# Designing a minibinder against a polymer-forming cytoskeletal protein

The target is a polymer-forming cytoskeletal protein from Candidatus Pelagibacteraceae, or possibly one domain of it.

Target sequence: MVNKTKSVLVSDVKIKGNITEKESIIIDGEIEGNINAEIVETFENSFVKGNIKSKETVIGGKLKGNIDSDSVHIKKTADVDGAIKQKTLSIEEGSLLTIKTEIKK

Starting binder, 81 residues: SSLEEKLEELAEEFEEYMDISIDPEEGTIKLRFKPGSGLSEQKNSEIVKAGMDFLPEVEENPDEEESAFRKLKKAMKRILQ

A model of the two together, with the target as the first chain:
Amino acid sequence: MVNKTKSVLVSDVKIKGNITEKESIIIDGEIEGNINAEIVETFENSFVKGNIKSKETVIGGKLKGNIDSDSVHIKKTADVDGAIKQKTLSIEEGSLLTIKTEIKK
Amino acid sequence: SSLEEKLEELAEEFEEYMDISIDPEEGTIKLRFKPGSGLSEQKNSEIVKAGMDFLPEVEENPDEEESAFRKLKKAMKRILQ
Repeated sequence: MVNKTKSVLVSDVKIKGNITEKESIIIDGEIEGNINAEIVETFENSFVKGNIKSKETVIGGKLKGNIDSDSVHIKKTADVDGAIKQKTLSIEEGSLLTIKTEIKK
Repeated sequence: SSLEEKLEELAEEFEEYMDISIDPEEGTIKLRFKPGSGLSEQKNSEIVKAGMDFLPEVEENPDEEESAFRKLKKAMKRILQ
């Protein structure tokens, strides 16, 4: 059994570029680009600017972009600005969701 | 706008459970479920899904805005019971 299947990007990491991870990635730093993995988890200090494609996504920080996952969990610390495409969705109280709409001035 | 007025009505009616803020200059809606309101995570997600169904329906069919809004309110009331 392999118990080291996670990549961890700590809070002082800043990356510009796309990230592809075969299994799991944990993000607590700043990412500007798209993320593809089976499991993506972001912590409260993270800021992801770009889109996430995965089987499972857990958002605990800031996201400006879209999520395309089978399962999405939005934690109380999350600030999500973008669209969420999912099969299952769970949203903790306290989280902030920002949705674009065509409201006329 | 008619949509903005309806969303403000929604924000007032369900103030006990959530904060809804509309920014017509940016064209955005901000939603936060109030801690301690008694809603489960599943109920929160059901409300968001209902809103995600409502917005495109109105944008694609403006003439049906009133009917779509009544469906949204009925769904939210049912979820919150």

The site lies in the strands and loops near the target's C terminus, from Q86 to K105. The binder meets it mainly with its second strand, its second helix and the loop between them.

All structures and binding outcomes here are computed, not measured. Each step alters the best binder so far, the incumbent, and is compared with it.

## Step 1

Binder S45, in the second helix, hydrogen-bonds to the backbone of target L89 and rests against L89 and I91. What does S to W at position 45 do?

Result: Predicted affinity falls sharply, and the starting design stays. No reliable bound arrangement emerges, probably because tryptophan is too bulky for this close approach.

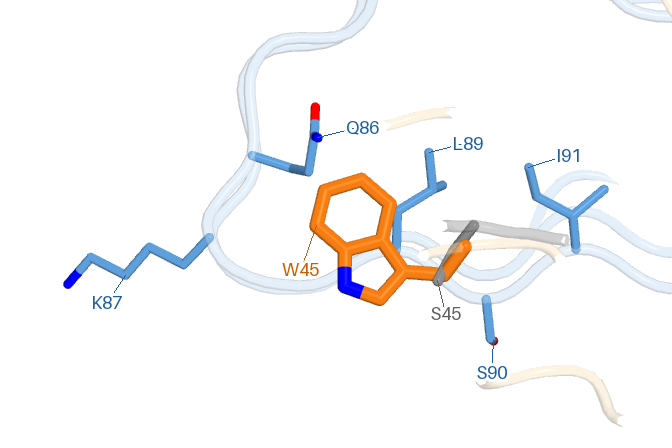
S to W at position 45, with the old side chain gray, the new one orange, and target Q86, K87, L89, S90 and I91 blue. Each close-up shows one of several predicted models, with close polar atoms joined by dashes; some don't hold up in repeat predictions, and the text doesn't count them.

## Step 2

In the same helix, E41 hydrogen-bonds to target S90 and touches I91 and the similarly charged E92. How does E to P at position 41 fare?

Result: The modelled interaction gets stronger, and P41 is kept. It lies against target S90, I91 and E92 and makes a backbone hydrogen bond with I91, while binder S37 gains one to target E93. Relief of charge repulsion plausibly helps.

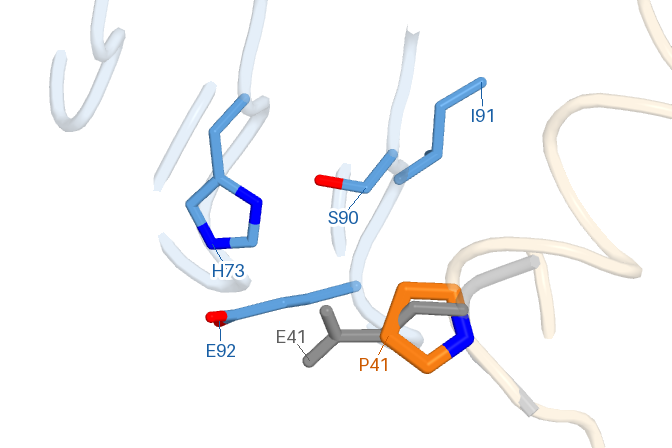
E to P at position 41, with target H73, S90, I91 and E92.

## Step 3

On the binder's second strand, F33 contacts target I91 and E93 and pairs with the backbone of G94. What follows from F to L at position 33?

Result: Predicted affinity is much lower, so F33 stays. Leucine adds a backbone bond with target S95 but leaves E93, and binder K30, R32 and P41 also lose contacts. It may fill this space less well than the flat ring.

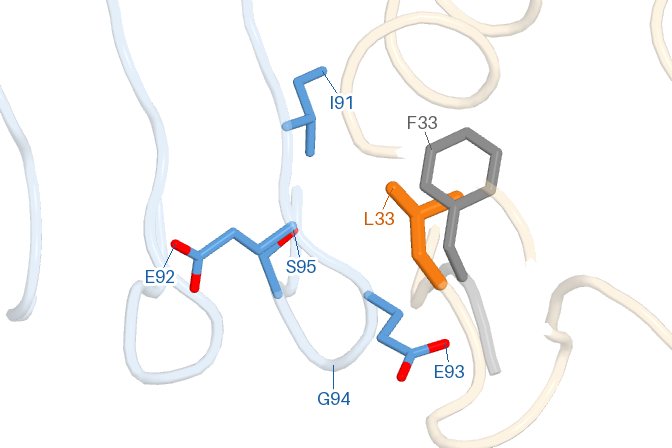
F to L at position 33, with target I91 through S95.

## Step 4

The binder's first residue, S1, only grazes target I103 and K104. Does S to Y at position 1 matter?

Result: This variant is expected to be a much weaker binder and is dropped. Tyrosine brushes target K105, and binder S37 loses its backbone bond to target E93. These small differences do not explain so large a fall.

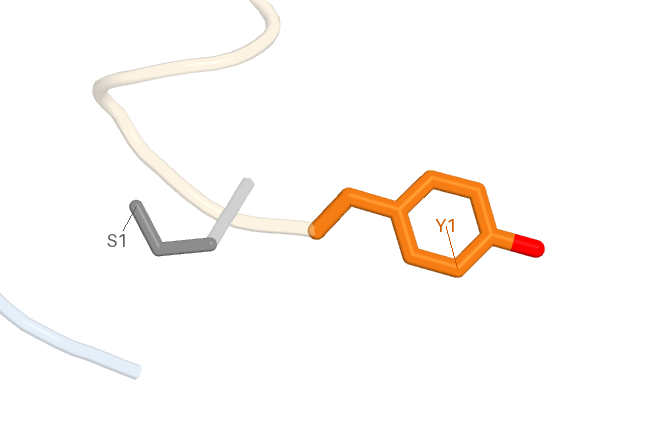
S to Y at position 1, with the old binder overlaid on the new pose.

## Step 5

P56, in the binder's second helix, has no consistent target contact. What happens with P to I at position 56?

Result: Predicted affinity rises, and I56 joins the incumbent. It lightly touches target T101 and I103. Binder F33 gains contact with target L97 and a backbone bond with S95, and binder G38 bonds to target E93, although binder T28, K30 and R32 lose contacts. Removing a mid-helix proline may let the binder settle more favorably.

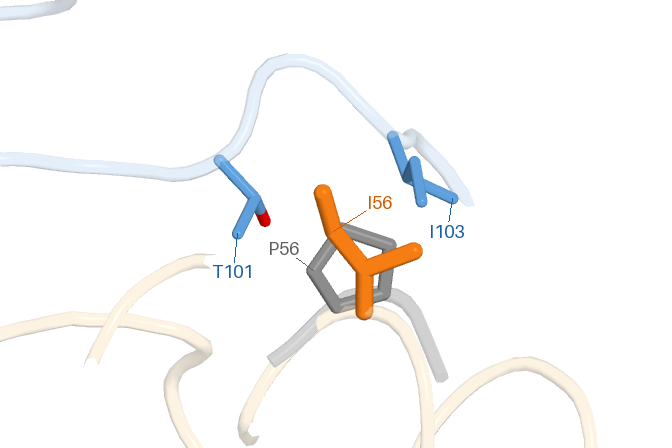
P to I at position 56, with target T101 and I103.

## Step 6

Binder F33 now sits against target I91, E93 and L97, with backbone bonds to G94 and S95. How does F to W at position 33 compare?

Result: The modelled interaction gets far weaker, and F33 remains. Tryptophan has the same partners, so the contacts offer no explanation. Together with the leucine result, this suggests a space closely matched to phenylalanine.

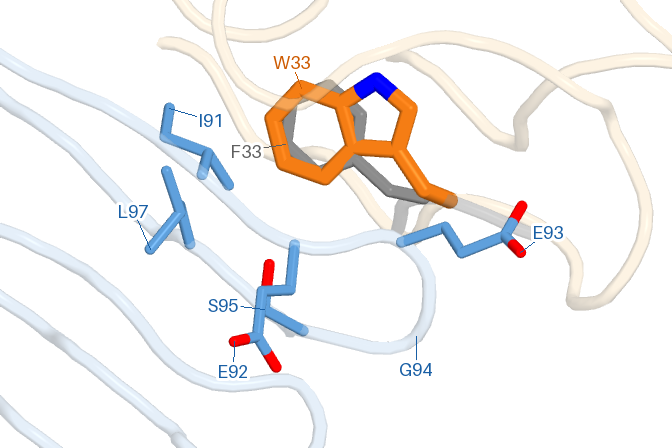
F to W at position 33, with target I91 through S95 and L97.

## Step 7

From the second helix, M52 reaches target I99 and T101. What is the effect of M to L at position 52?

Result: Predicted affinity is about the same, and the incumbent stands. Leucine retains only target I99, while binder I56 settles against target T101, perhaps compensating.

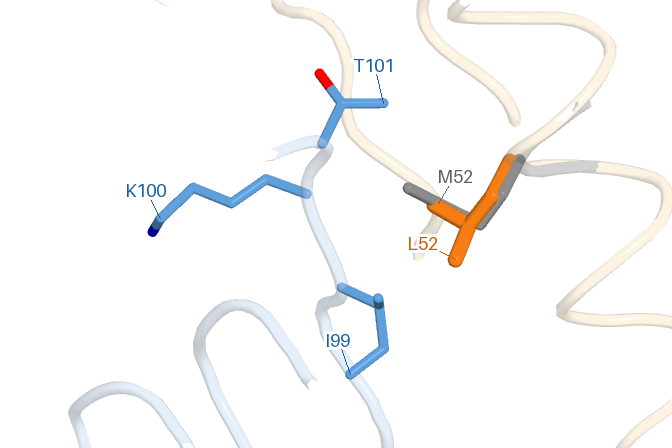
M to L at position 52, with target I99, K100 and T101.

## Step 8

In the binder's loop, P35 touches target G94, and S37 hydrogen-bonds to target E93. What do P to N at position 35 and S to E at position 37 do together?

Result: Predicted affinity falls steeply, and neither is kept. N35 makes no lasting contact, and E37 hardly reaches target E93. Nearby packing shifts, and binder F33 loses its backbone bond with target G94. A looser loop or repulsion between glutamates could be responsible, but the substitutions are not tested separately.

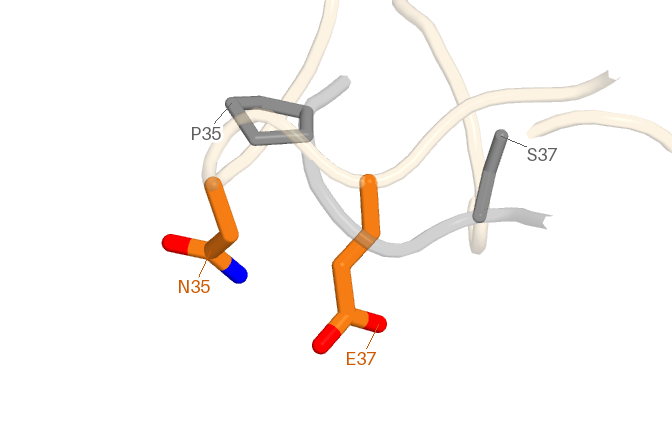
P to N at position 35 and S to E at position 37, with the old binder overlaid on the new pose.

## Step 9

E16, in the binder's first helix, has no regular partner on the target. What comes of reversing its charge, with E to K at position 16?

Result: The modelled interaction is essentially unchanged, so E16 stays. Lysine finds no partner either, which probably explains the tolerance.

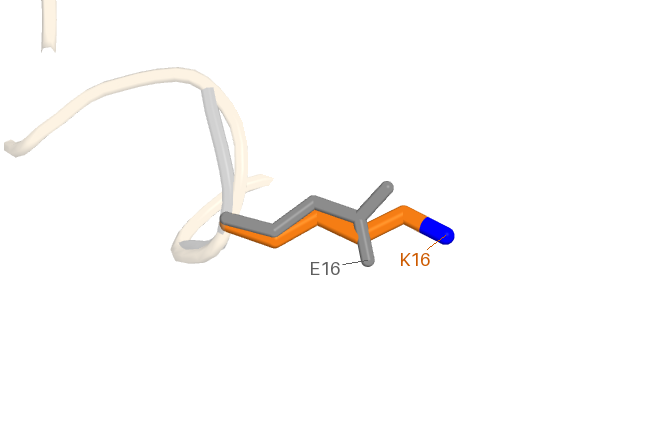
Close-up of E to K at position 16.

## Step 10

Binder L39, in the loop, skims target E93. How does L to F at position 39 turn out?

Result: Predicted affinity holds roughly level, and L39 remains. The ring makes no persistent target contact, so its extra surface apparently goes unused.

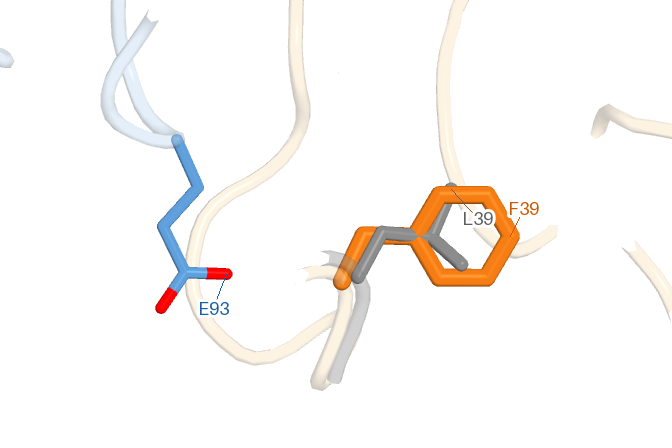
L to F at position 39, with target E93.

## Step 11

N44, in the second helix, lies against target I91 and hydrogen-bonds to its backbone. What does N to D at position 44 do?

Result: The variant is expected to be a far weaker binder and is discarded. It cannot be placed reliably on the target. Aspartate has nearly the same shape but lacks the amide hydrogen donor, so it probably breaks the bond while burying a charge.

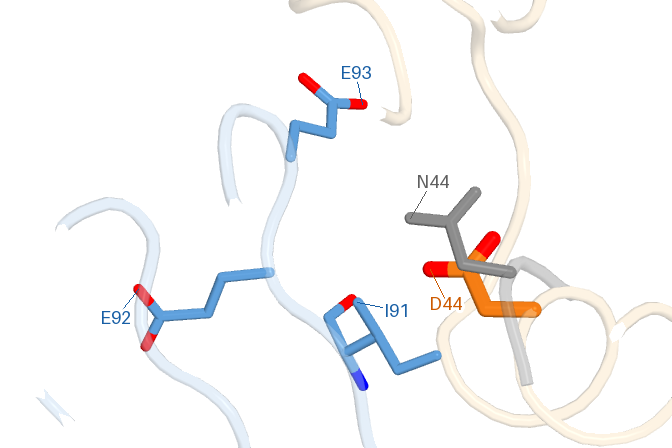
N to D at position 44, with target I91, E92 and E93.

## Step 12

Binder L31 pairs with the backbone of target L97. Binder S45 bonds to the backbone of target L89 and touches L89 and I91. What follows from L to V at position 31 with S to A at position 45?

Result: Predicted affinity is higher, and both carry forward. V31 keeps the pairing and also packs against target L97. A45 gives up the hydrogen bond but keeps its packing, and binder P41 gains contact with target E92. Valine's preference for strands and alanine's for helices may contribute, though neither can be credited alone.

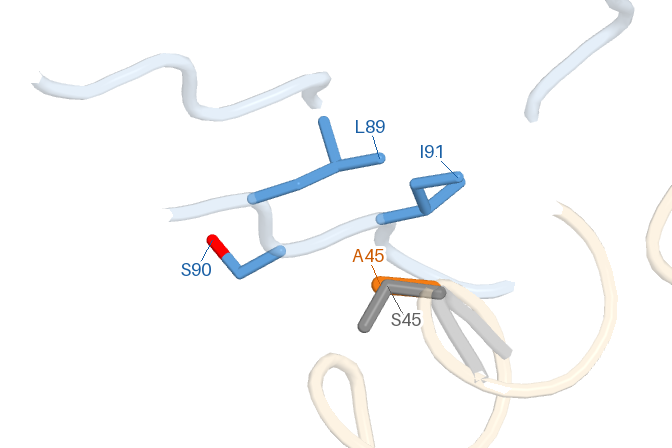
S to A at position 45, with target L89, S90 and I91.

## Step 13

Binder I29 pairs backbone to backbone with target I99. How does I to L at position 29 compare?

Result: There is little change in predicted affinity, and I29 stays. The pairing survives, probably because either side chain supports the strand. Binder E59 gains a hydrogen bond to target T101, while binder P41 loses contact with target E92.

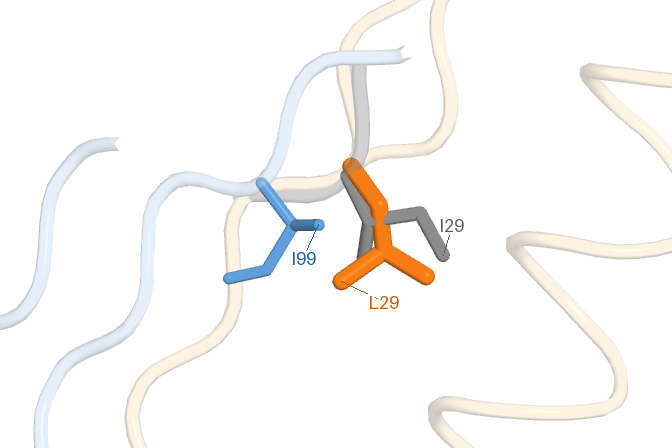
I to L at position 29, with target I99.

## Step 14

On the binder's strand, T28 leans on target K100. What happens with T to I at position 28?

Result: The modelled interaction is about as strong as before, and T28 remains. Isoleucine only grazes target T98, I99 and K100, apparently adding little. Binder K30 loses contact with target T98, and binder S37 its bond to target E93.

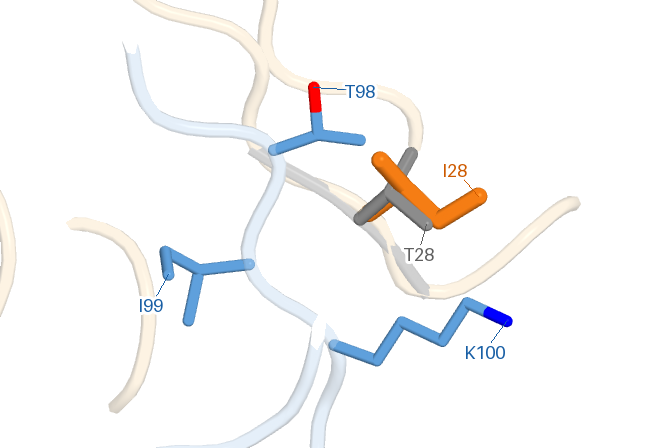
T to I at position 28, with target T98, I99 and K100.

## Step 15

Binder G27 shares a backbone hydrogen bond with target T101. What is the effect of G to M at position 27?

Result: Predicted affinity scarcely moves, so G27 stays. Methionine preserves the bond and rests on target T101 and I103, but binder S37 loses its bond to target E93, possibly offsetting the gain.

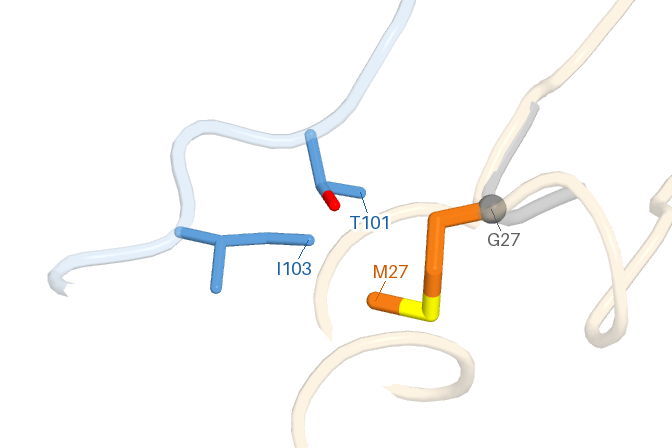
G to M at position 27, with target T101 and I103.

## Step 16

K49, in the second helix, lies against target L89. How does K to M at position 49 fare?

Result: The variant is expected to bind about equally well, and the incumbent stands. Methionine makes faint contact with target Q86 and L89, and binder A45 now touches target S90. The lysine's charge seems dispensable.

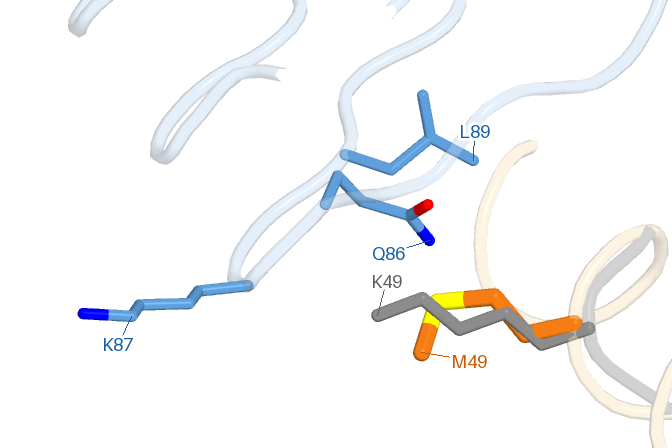
K to M at position 49, with target Q86, K87 and L89.

## Step 17

Binder T28 touches target K100, and binder I29 pairs with target I99. What do T to I at position 28 and I to L at position 29 do in combination?

Result: Predicted affinity is again similar, and neither is adopted. L29 keeps the pairing and I28 brushes target T98 through K100, while binder K30 and P41 lose contact with target T98 and E92, respectively. The backbone likely matters more here than these side chains.

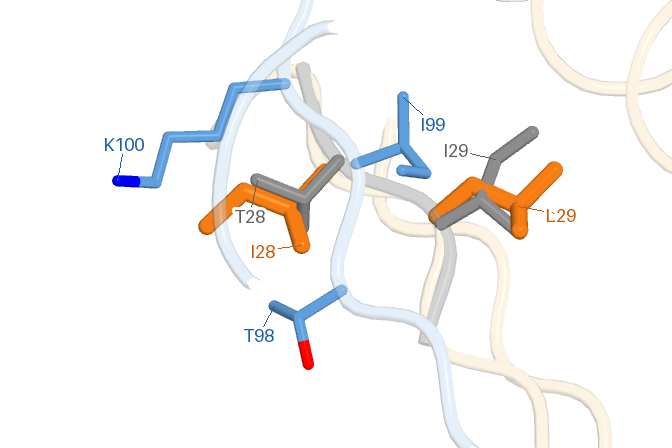
T to I at position 28 and I to L at position 29, with target T98, I99 and K100.

## What this target wants from a binder

The best design comes from step 12 and carries V31, P41, A45 and I56. Its predicted affinity is far higher than the starting design's, and its interface is modelled with confidence.

Final binder: SSLEEKLEELAEEFEEYMDISIDPEEGTIKVRFKPGSGLSPQKNAEIVKAGMDFLIEVEENPDEEESAFRKLKKAMKRILQ

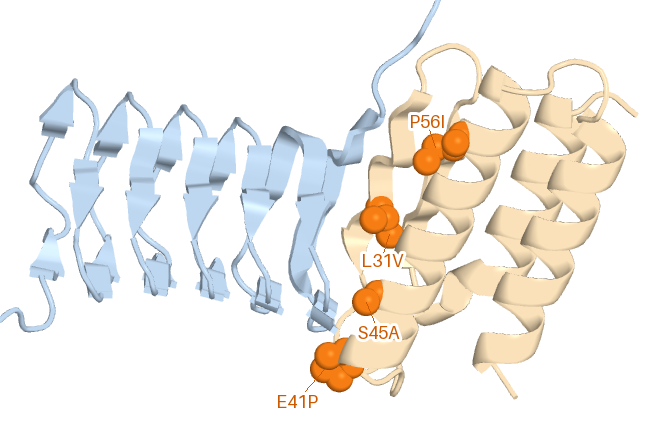
The final complex, with the target pale blue, the binder pale orange and side chains that differ from the start as orange spheres.

The predictions favor a binder strand whose positions 27, 29, 31 and 33 pair with the backbone of target T101, I99, L97, S95 and G94. Binder positions 27 to 29 tolerate the side chains tried, whereas position 33 prefers phenylalanine to both leucine and tryptophan.

Around target L89 to E92, they favor proline over glutamate at binder position 41, an amide donor at 44 and a small residue at 45, with A45 supported only alongside V31. Further along the helix, binder V48, M52 and L55 supply nonpolar packing, and isoleucine is preferred to proline at 56. In the loop facing target E93 and G94, they favor keeping binder P35 and S37.

The predictions argue against bulk at binder position 45, against acidic side chains near target I91 to E93 and, for unclear reasons, against tyrosine at position 1.